# Side-chain swaps in a nanobody against the ATP synthase epsilon chain

Target, ATP synthase epsilon chain: MADSKFKLHIITPERVFCKEDVEMVMFNTTEGDIGVLKGHIPLTTTLQSGVFKMKIGNEEKRAAVHTGFAEIKPDEVTILADAAEWPEEIDLQRAEQAKTKAENKLKDRRDHIDLLRAEASLRRSVARIEVVKNK

Starting nanobody, numbered sequentially rather than by an antibody scheme: QVQLQESGGGLVQPGGSLRLSCAASGSISSIRQMGWYRQAPGKQREQVATIKIDGSINYADSVKGRFTISRDNAKNTVYLQMNSLKPEDTAVYYCNAIVKDSSGRFEPSWGQGTQVTVSS

Predicted starting complex, target first:
């Protein structure tokens, strides 16, 4: 019962963003959303920008975690992300402006590469907005 | 609130087959994924198969090719078809769901378990 926890490490190029013993994480992969409990099947997957949730006891924390890789092991999850932000680190106005800019680029699309960049920017901005507003 | 009820365990000889069932009731629309874990004596609980709401499936390497997870949405039931059973598959098998409640918080939900014994 007490050993339902596993280690979570979220690492970005700038810092160790999170190092916690957690009971569950839930996040977005390129293959769909995933929920991870202790004992999970070993899995390496590509993480896409989204809301990263972690359960610590009765408390649930969330962060915006952007594009990277997740290595899932039965007792440990390691996230290597391009960027990550706690709700208090996010400028909501700037995120909403970035969302609008990305949406306008998607309407006016001319080039496949530009569409991929706009979609990624949209996912980043939506994740940031959701983390701040879904308190 | 989601309740999970397993059935279908039992005693079987090596090479035999069993089909486990997990019936879900309650707030079933809140379920985001379901799966099966097992726990053998003296070992930690391990996931053997998972099925997400979008239908994607993962298996532990130790059961690939022998076990099949499936879902019947009309009955709100998840199945684990276990073929070519080995003594190493002996364990209590638990159904698990991850649910997201109306406040957006998420919780695991567990069944009580069903015993599978593979023995001569």
């Amino acid at each position: 019962m007490a050993d339902s926890k596993f280690k979570l490490h979220i690492i970005t190029p700038e810092r160790v963003f999170c190092k916690e013993d957690v009971e569950m994480v839930m996040f977005n992969t390129t293959e769909g959303d995933i929920g991870v409990l202790k004992g999970h099947i070993p899995l390496t997957t590509t993480l896409q920008s989204g809301v990263f949730k972690m359960k610590i006891g009765n408390e649930e924390k969330r962060a915006a975690v952007h594009t990277g890789f997740a290595e899932i092991k039965p007792d440990e999850v390691t996230i290597l992300a391009d960027a990550a932000e706690w709700p208090e680190e996010i400028d909501l106005q700037r995120a909403e402006q970035a969302k609008t800019k990305a949406e306008n680029k998607l309407k006016d699309r001319r080039d496949h590469i530009d569409l991929l960049r706009a979609e990624a920017s949209l996912r980043r901005s939506v994740a940031r907005i959701e983390v701040v507003k879904n308190k | 609130q989601v309740q999970l009820q397993e059935s279908g365990g039992g005693l079987v000889q090596p090479g035999g087959s069993l089909r486990l069932s997990c019936a879900a009731s309650g707030s079933i629309s809140s379920i985001r994924q379901m799966g099966w874990y097992r726990q053998a004596p003296g070992k930690q609980r391990e996931q053997v198969a998972t099925i997400k709401i979008d239908g994607s499936i993962n298996y532990a390497d130790s059961v690939k090719g022998r076990f099949t997870i499936s879902r019947d949405n009309a009955k709100n039931t998840v199945y684990l078809q276990m073929n070519s059973l080995k003594p190493e598959d002996t364990a209590v098998y638990y159904c698990n769901a991850i649910v997201k409640d109306s406040s957006g918080r998420f919780e695991p939900s567990w069944g009580q378990g069903t015993q599978v014994t593979v023995s001569s």

The site on the target combines hydrophobic strand residues (Met24, Met26, Ile34, Leu43), a loop from Leu37 to Ile41, and charged residues including Glu31, Asp33, Lys53 and Lys55. The starting binder covers the methionines with CDR3, meets Asp33 to Gly35 with CDR1 and CDR2, and lays framework residues along the loop.

All structures and effects described here are model-based predictions, and none has been tested experimentally. Each design is compared with the reference, the best design up to that point, beginning with the starting nanobody.

## D54S

The D54S swap is predicted to enhance affinity and becomes the reference. Binder Asp54, in CDR2, only grazes target Glu31 and Gly32, and serine stays at the edge of Glu31. Removing a negative charge beside that glutamate may relieve repulsion. Elsewhere, binder Gln47 gains a hydrogen bond to target His40, while binder Lys52 loses one to the target Asp33 backbone.

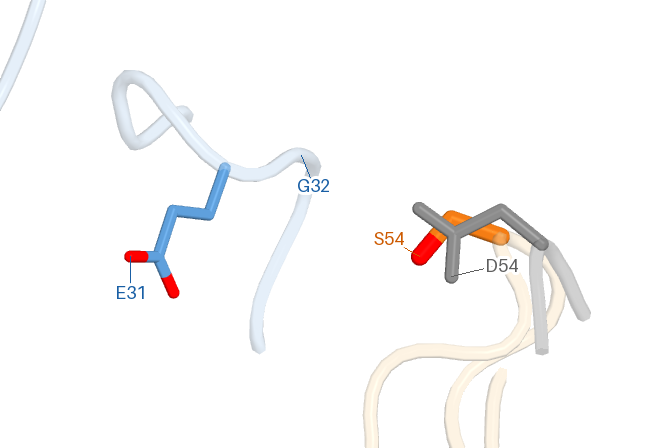
D54S near target Glu31 and Gly32, with the old side chain gray, the new one orange and target residues blue. Dashes in these pictures mark polar contacts in a single prediction; the text goes by what most predictions agree on, which may be fewer bonds.

## G104L

For G104L, the predicted effect on binding is strongly unfavorable, and the reference stands. The backbone of binder Gly104, in CDR3, hydrogen-bonds to target Lys53. The leucine variant cannot be placed reliably on the target, so its contacts are unknown. The loop may need a conformation, or a close approach, that glycine allows and leucine does not.

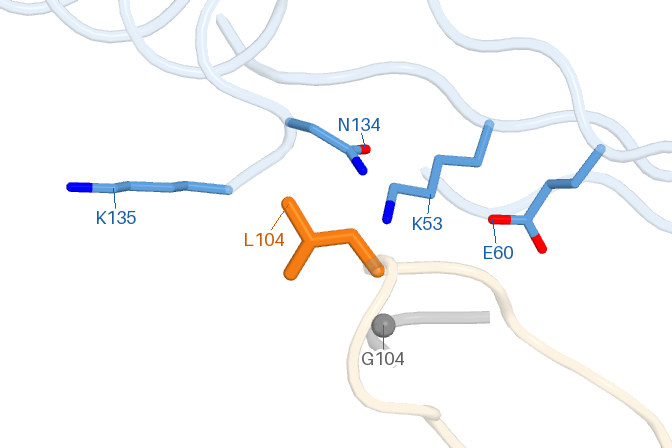
G104L overlaid on the reference pose, with target Lys53, Glu60, Asn134 and Lys135.

## N58L

With N58L, the binder is expected to bind more strongly, and the swap is carried forward. Binder Asn58, in CDR2, makes only marginal contact with target Ile41 and Leu43. Leucine nestles against both, and binder Ala60 now reaches Ile41 too. The gain probably comes from covering these aliphatic side chains with a nonpolar partner in place of an amide.

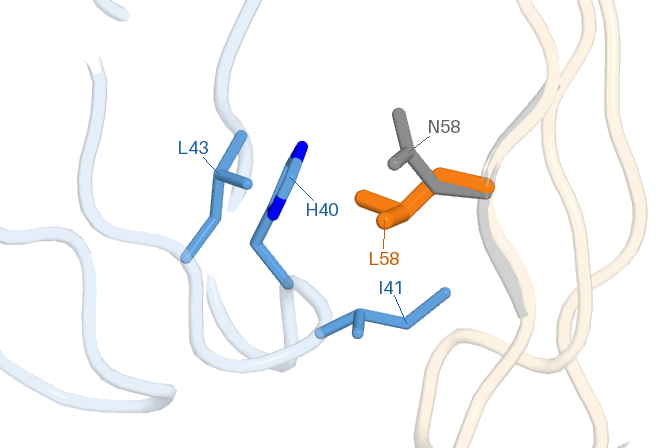
N58L with target His40, Ile41 and Leu43.

## N96M

The N96M variant is predicted to associate about as readily as the reference and is not kept. At the base of CDR3, methionine skims target Leu37 just as asparagine does, so its hydrophobicity finds little use. Binder Arg32, Gln33 and Ile98 lose packing against target Met26, Gly35 and Met24, respectively, without evident cost.

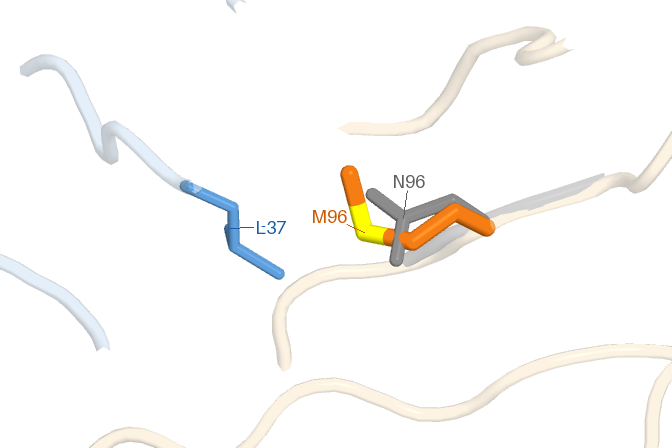
N96M beside target Leu37.

## S56G

In the model, S56G neither helps nor hurts binding appreciably, so serine stays. Binder Ser56, in CDR2, brushes target Glu31, while glycine has no persistent partner. Binder Leu58 and Ala60 also slip off target Ile41. The serine hydroxyl appears to contribute little.

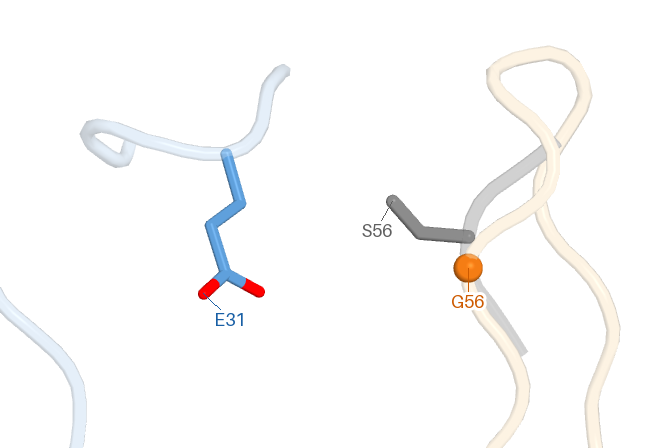
S56G near target Glu31.

## R32N + K52Y + F106W

With R32N + K52Y + F106W, predicted affinity improves, and this design becomes the reference. In CDR1, binder Asn32 rests on target Met26, as arginine does. In CDR2, Tyr52 keeps the lysine's contact with target Ile34 and exchanges a hydrogen bond to the Glu31 backbone for one to His40.

In CDR3, Trp106 retains target Met26 and Lys53 but gives up the phenylalanine's contacts with Met24 and Glu60. Binder Gly104 loses its bond to target Lys53, and binder Arg105 leaves target Glu60. Shedding positive charge near a largely nonpolar surface may help, but no single swap can be credited.

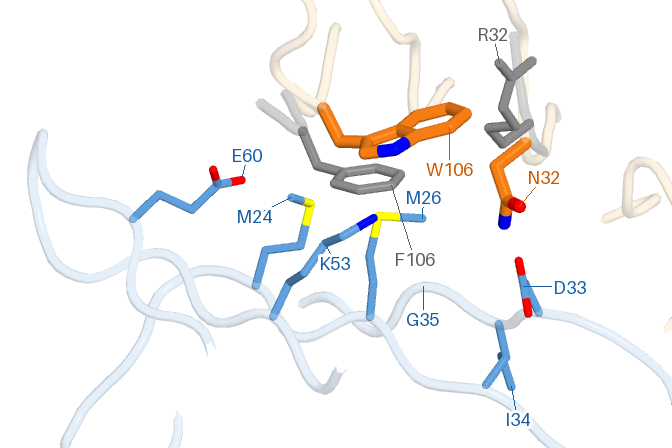
F106W and R32N with target Met24, Met26, Asp33, Lys53 and Glu60.

## W106I

W106I is an affinity-neutral change in the prediction, and tryptophan remains. Binder Ile106 still lies against target Met26 and Lys53, adds Met24, and forms backbone hydrogen bonds to Lys55 and Glu60. Binder Lys100 gains a salt bridge to target Asp33 but also nears the like-charged Lys53, and binder Ile98 leaves target Met26. An aromatic ring seems unnecessary at position 106.

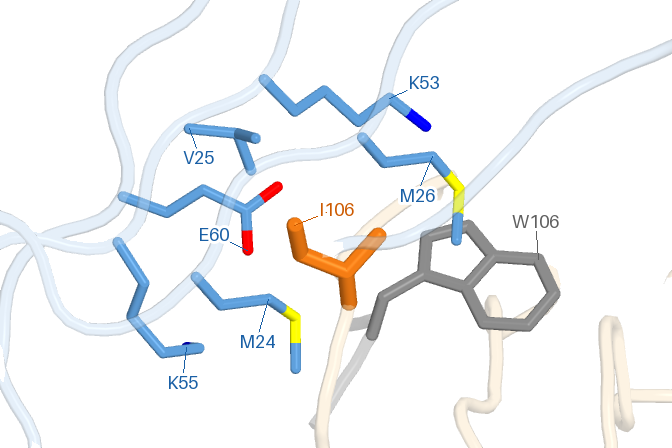
W106I with target Met24, Met26, Lys53, Lys55 and Glu60.

## L58S + W106L + E107D

The computed effect of L58S + W106L + E107D is unfavorable, and the design is dropped. Binder Ser58 touches target Ile41 but not Leu43, and binder Ala60 loses Ile41. Binder Leu106 keeps target Met26 and Lys53 and adds a backbone bond to Lys55, while Asp107 preserves the glutamate's salt bridge to Lys55. Given the N58L result, reduced hydrophobic cover at position 58 is the likeliest cause, though it is not isolated here.

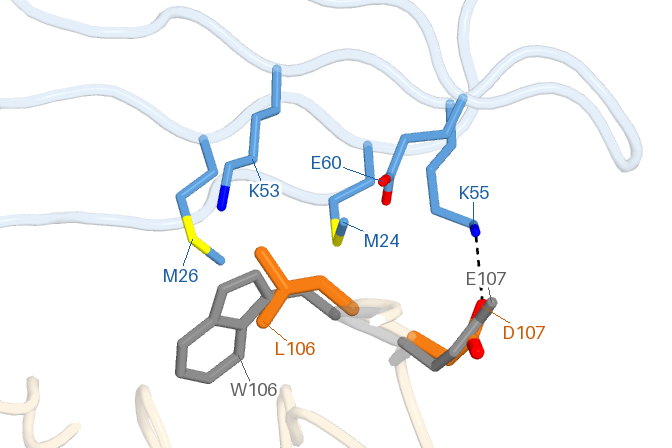
W106L and E107D with target Met24, Met26, Lys53 and Lys55.

## L58F + N96T + I98T

Edited by L58F + N96T + I98T, the binder is expected to bind far less strongly, and the reference holds. Binder Ile98, in CDR3, spans target Met24, Met26, Gly35 and Leu37, whereas the smaller, polar threonine reaches only Met24. Binder Phe58 keeps target Leu43 but loses Ile41, and Thr96 stays peripheral to Leu37. New hydrogen bonds from binder Asn32, Tyr37 and Tyr52 to the target backbone do not compensate. Lost packing at position 98 is a plausible cause, possibly compounded at 58.

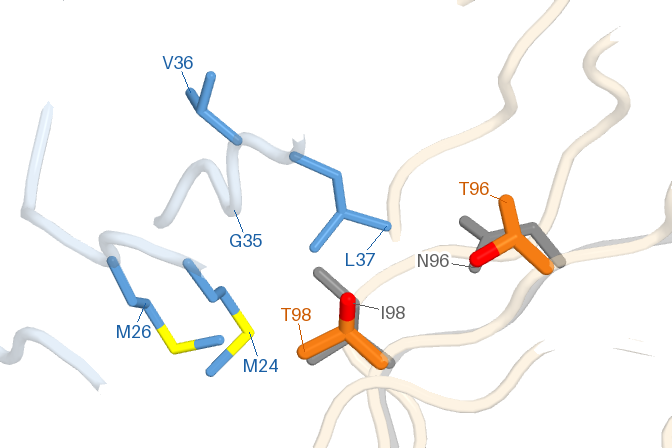
I98T and N96T with target Met24, Met26, Gly35 and Leu37.

## Y59K

The Y59K variant is modelled to associate about as well as the reference and is set aside. Tyrosine and lysine at this CDR2 position both have only slight contact with target Ile41, which may explain the tolerance. Binder Tyr52 loses its hydrogen bond to target His40, suggesting that this bond is dispensable.

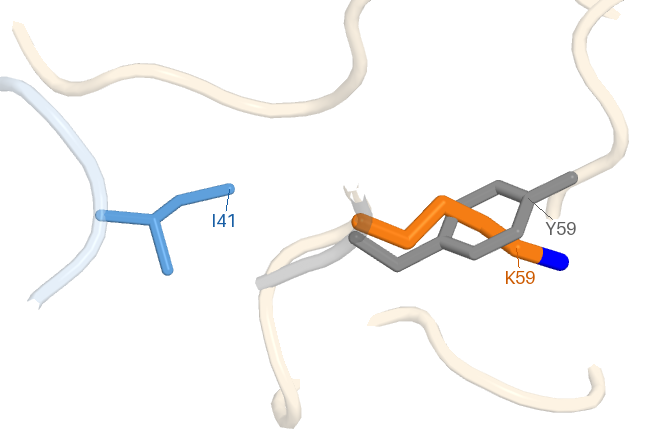
Y59K beside target Ile41.

## Q33N

Q33N hurts predicted binding, so glutamine is retained. Binder Gln33, in CDR1, lies against target Gly35 and hydrogen-bonds to its backbone, and asparagine does the same. The only loss is between binder Pro108 and target Met24. The shorter side chain might shift the binder to keep its bond, but the contacts do not clearly explain the result.

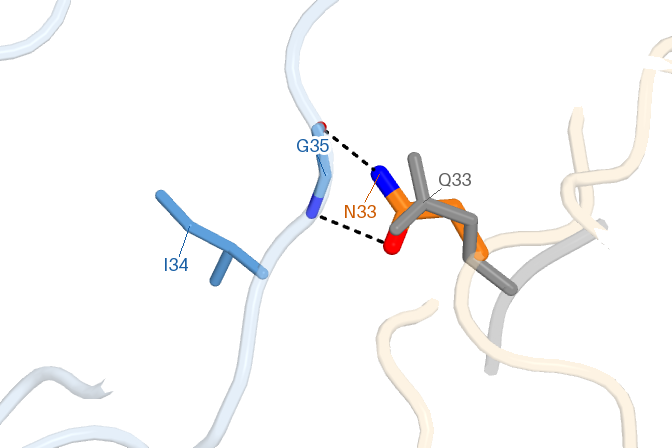
Q33N with target Ile34 and Gly35.

## E107D

With E107D alone, predicted affinity is essentially maintained, and the reference is unchanged. Either acid at this CDR3 position forms a salt bridge with target Lys55, whose flexible side chain can presumably adapt. The loss with L58S + W106L + E107D therefore more likely arises from the other swaps.

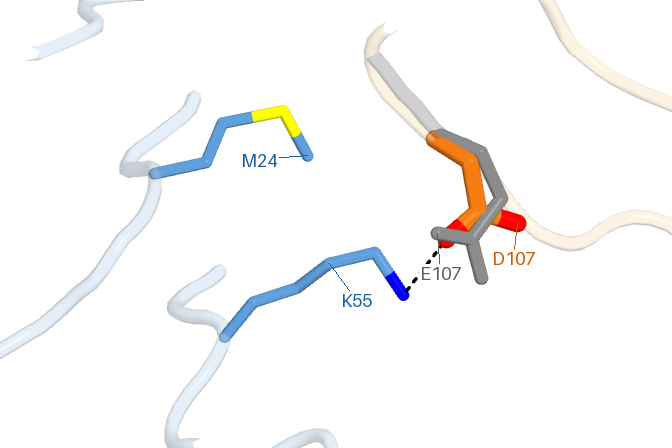
E107D with target Met24 and Lys55.

## N32F

N32F is predicted to be an affinity-neutral change and is not adopted. Binder Phe32 extends the asparagine's contact from target Met26 to Asp33 and Ile34, and binder Ile53 also meets Asp33. However, binder Ile98 loses target Leu37, and binder Trp106 loses target Lys53. The gains around CDR1 may be offset by these CDR3 losses.

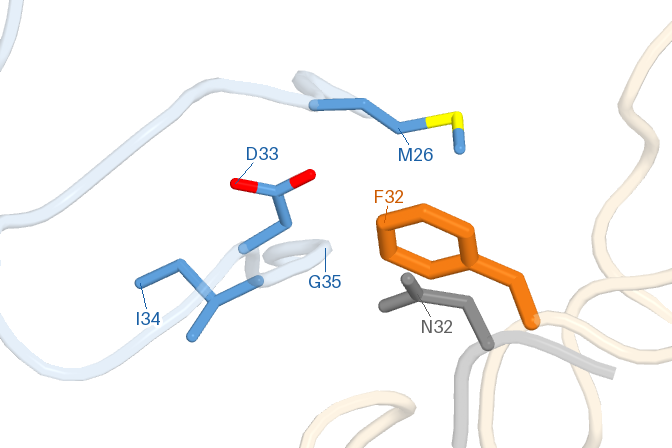
N32F with target Met26, Asp33, Ile34 and Gly35.

## Y52M + I98L + E107G

For Y52M + I98L + E107G, the computed effect is about neutral, and none of the swaps is kept. Binder Met52 holds target Ile34 without the bond to His40, and Leu98 covers the same patch as isoleucine. Binder Gly107 gives up the salt bridge to target Lys55. Binder Tyr37 gains target Leu37, while binder Ala60 and Pro108 lose target Ile41 and Met24. Unless opposing effects cancel, nonpolar cover matters more here than either polar interaction.

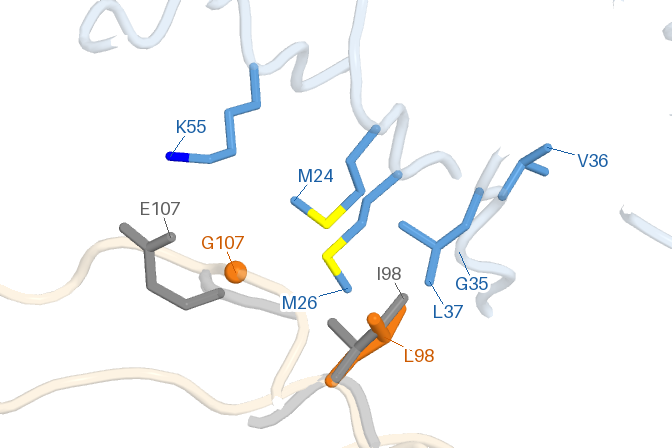
I98L and E107G with target Met24, Met26, Gly35, Leu37 and Lys55.

## I53S

With I53S, the binder is expected to bind about as strongly, and isoleucine stays. Neither side chain at this CDR2 position makes lasting contact with the target, which is consistent with the lack of effect.

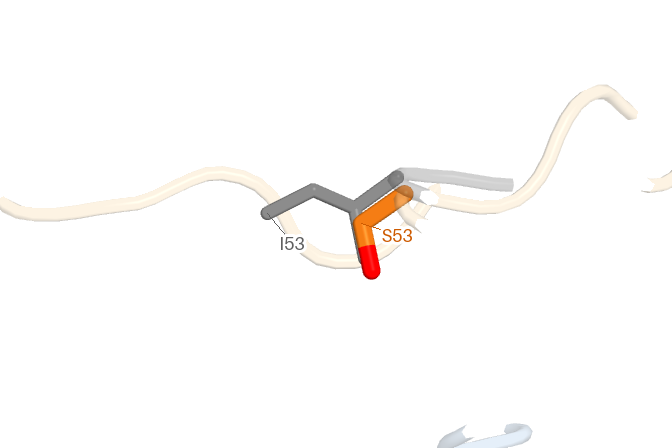
I53S, with no target residue close enough to be drawn.

## S54T + I98Y + W106S

The S54T + I98Y + W106S variant is predicted to associate far less readily and is discarded. Binder Tyr98 keeps target Met26 and Gly35 but loses Met24 and Leu37. Binder Ser106 still touches Met26 but trades packing against target Lys53 for a backbone hydrogen bond. Binder Asn32, Gln33 and Ala60 also lose packing.

Meanwhile, binder Thr54 and Ser56 hydrogen-bond to target Glu31, and binder Lys100 pairs with target Asp33. These polar gains apparently cannot replace the hydrophobic fit of CDR3, although the individual swaps cannot be separated.

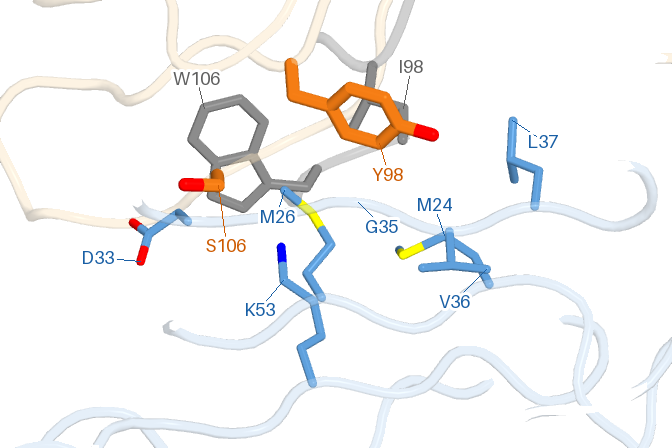
I98Y and W106S with target Met24, Met26, Gly35, Leu37 and Lys53.

## N96Y

N96Y makes no clear difference to modelled binding, and asparagine is kept. Binder Tyr96 achieves the close contact with target Leu37 that asparagine and methionine lack, and binder Tyr37 gains a hydrogen bond to the target Lys38 backbone. Binder Ile98, Pro108 and Trp110 already surround Leu37, so further cover may add little.

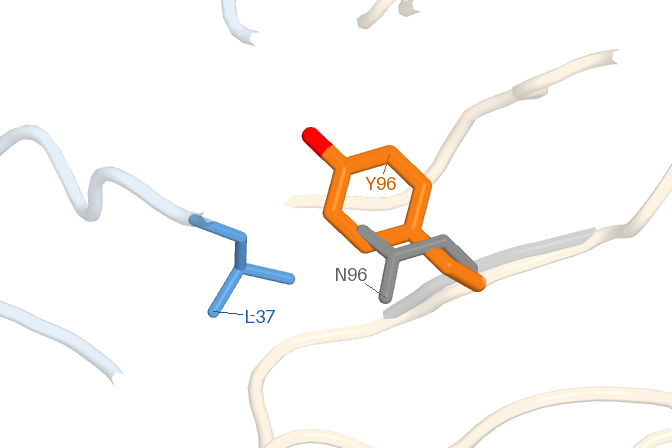
N96Y beside target Leu37.

## The resulting design and the target's preferences

The best design carries R32N + K52Y + D54S + N58L + F106W. It is predicted to bind far better than the starting nanobody, with a confidently modelled interface.

Final sequence: QVQLQESGGGLVQPGGSLRLSCAASGSISSINQMGWYRQAPGKQREQVATIYISGSILYADSVKGRFTISRDNAKNTVYLQMNSLKPEDTAVYYCNAIVKDSSGRWEPSWGQGTQVTVSS

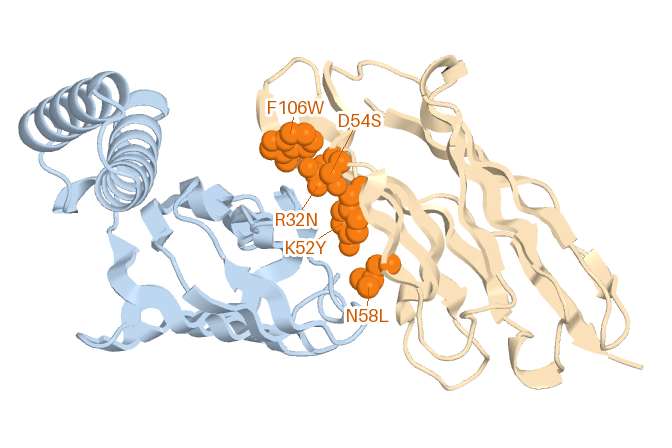
The whole final complex, with the target pale blue, the binder pale orange and side chains that differ from the start as orange spheres.

The predictions favor a binder that covers two hydrophobic patches. Over target Met24, Met26 and Leu37, they favor isoleucine or leucine at binder position 98 and a sizeable nonpolar residue, such as tryptophan or isoleucine, at 106, supported by Pro108 and Trp110. Over target Ile41 and Leu43, they favor leucine at binder position 58. Between the patches, binder Gln33 is preferred to asparagine against target Gly35, and framework Gln47 hydrogen-bonds along target Gly39 to Ile41, although it is never varied.

At the rim, the predictions favor serine over aspartate at binder position 54, near target Glu31. Binder position 52 accepts tyrosine or, in combination, methionine against target Ile34. Positions 32, 53, 56, 59, 96 and 107 tolerate change, and the salt bridge to target Lys55 appears optional.

The predictions argue against putting leucine in place of binder Gly104 or shortening Gln33. They also disfavor threonine or tyrosine at 98, serine at 106, and serine or phenylalanine at 58, though that evidence comes only from combined swaps. Added hydrogen bonds and salt bridges do not rescue predicted binding in the designs that give up hydrophobic fit at these positions.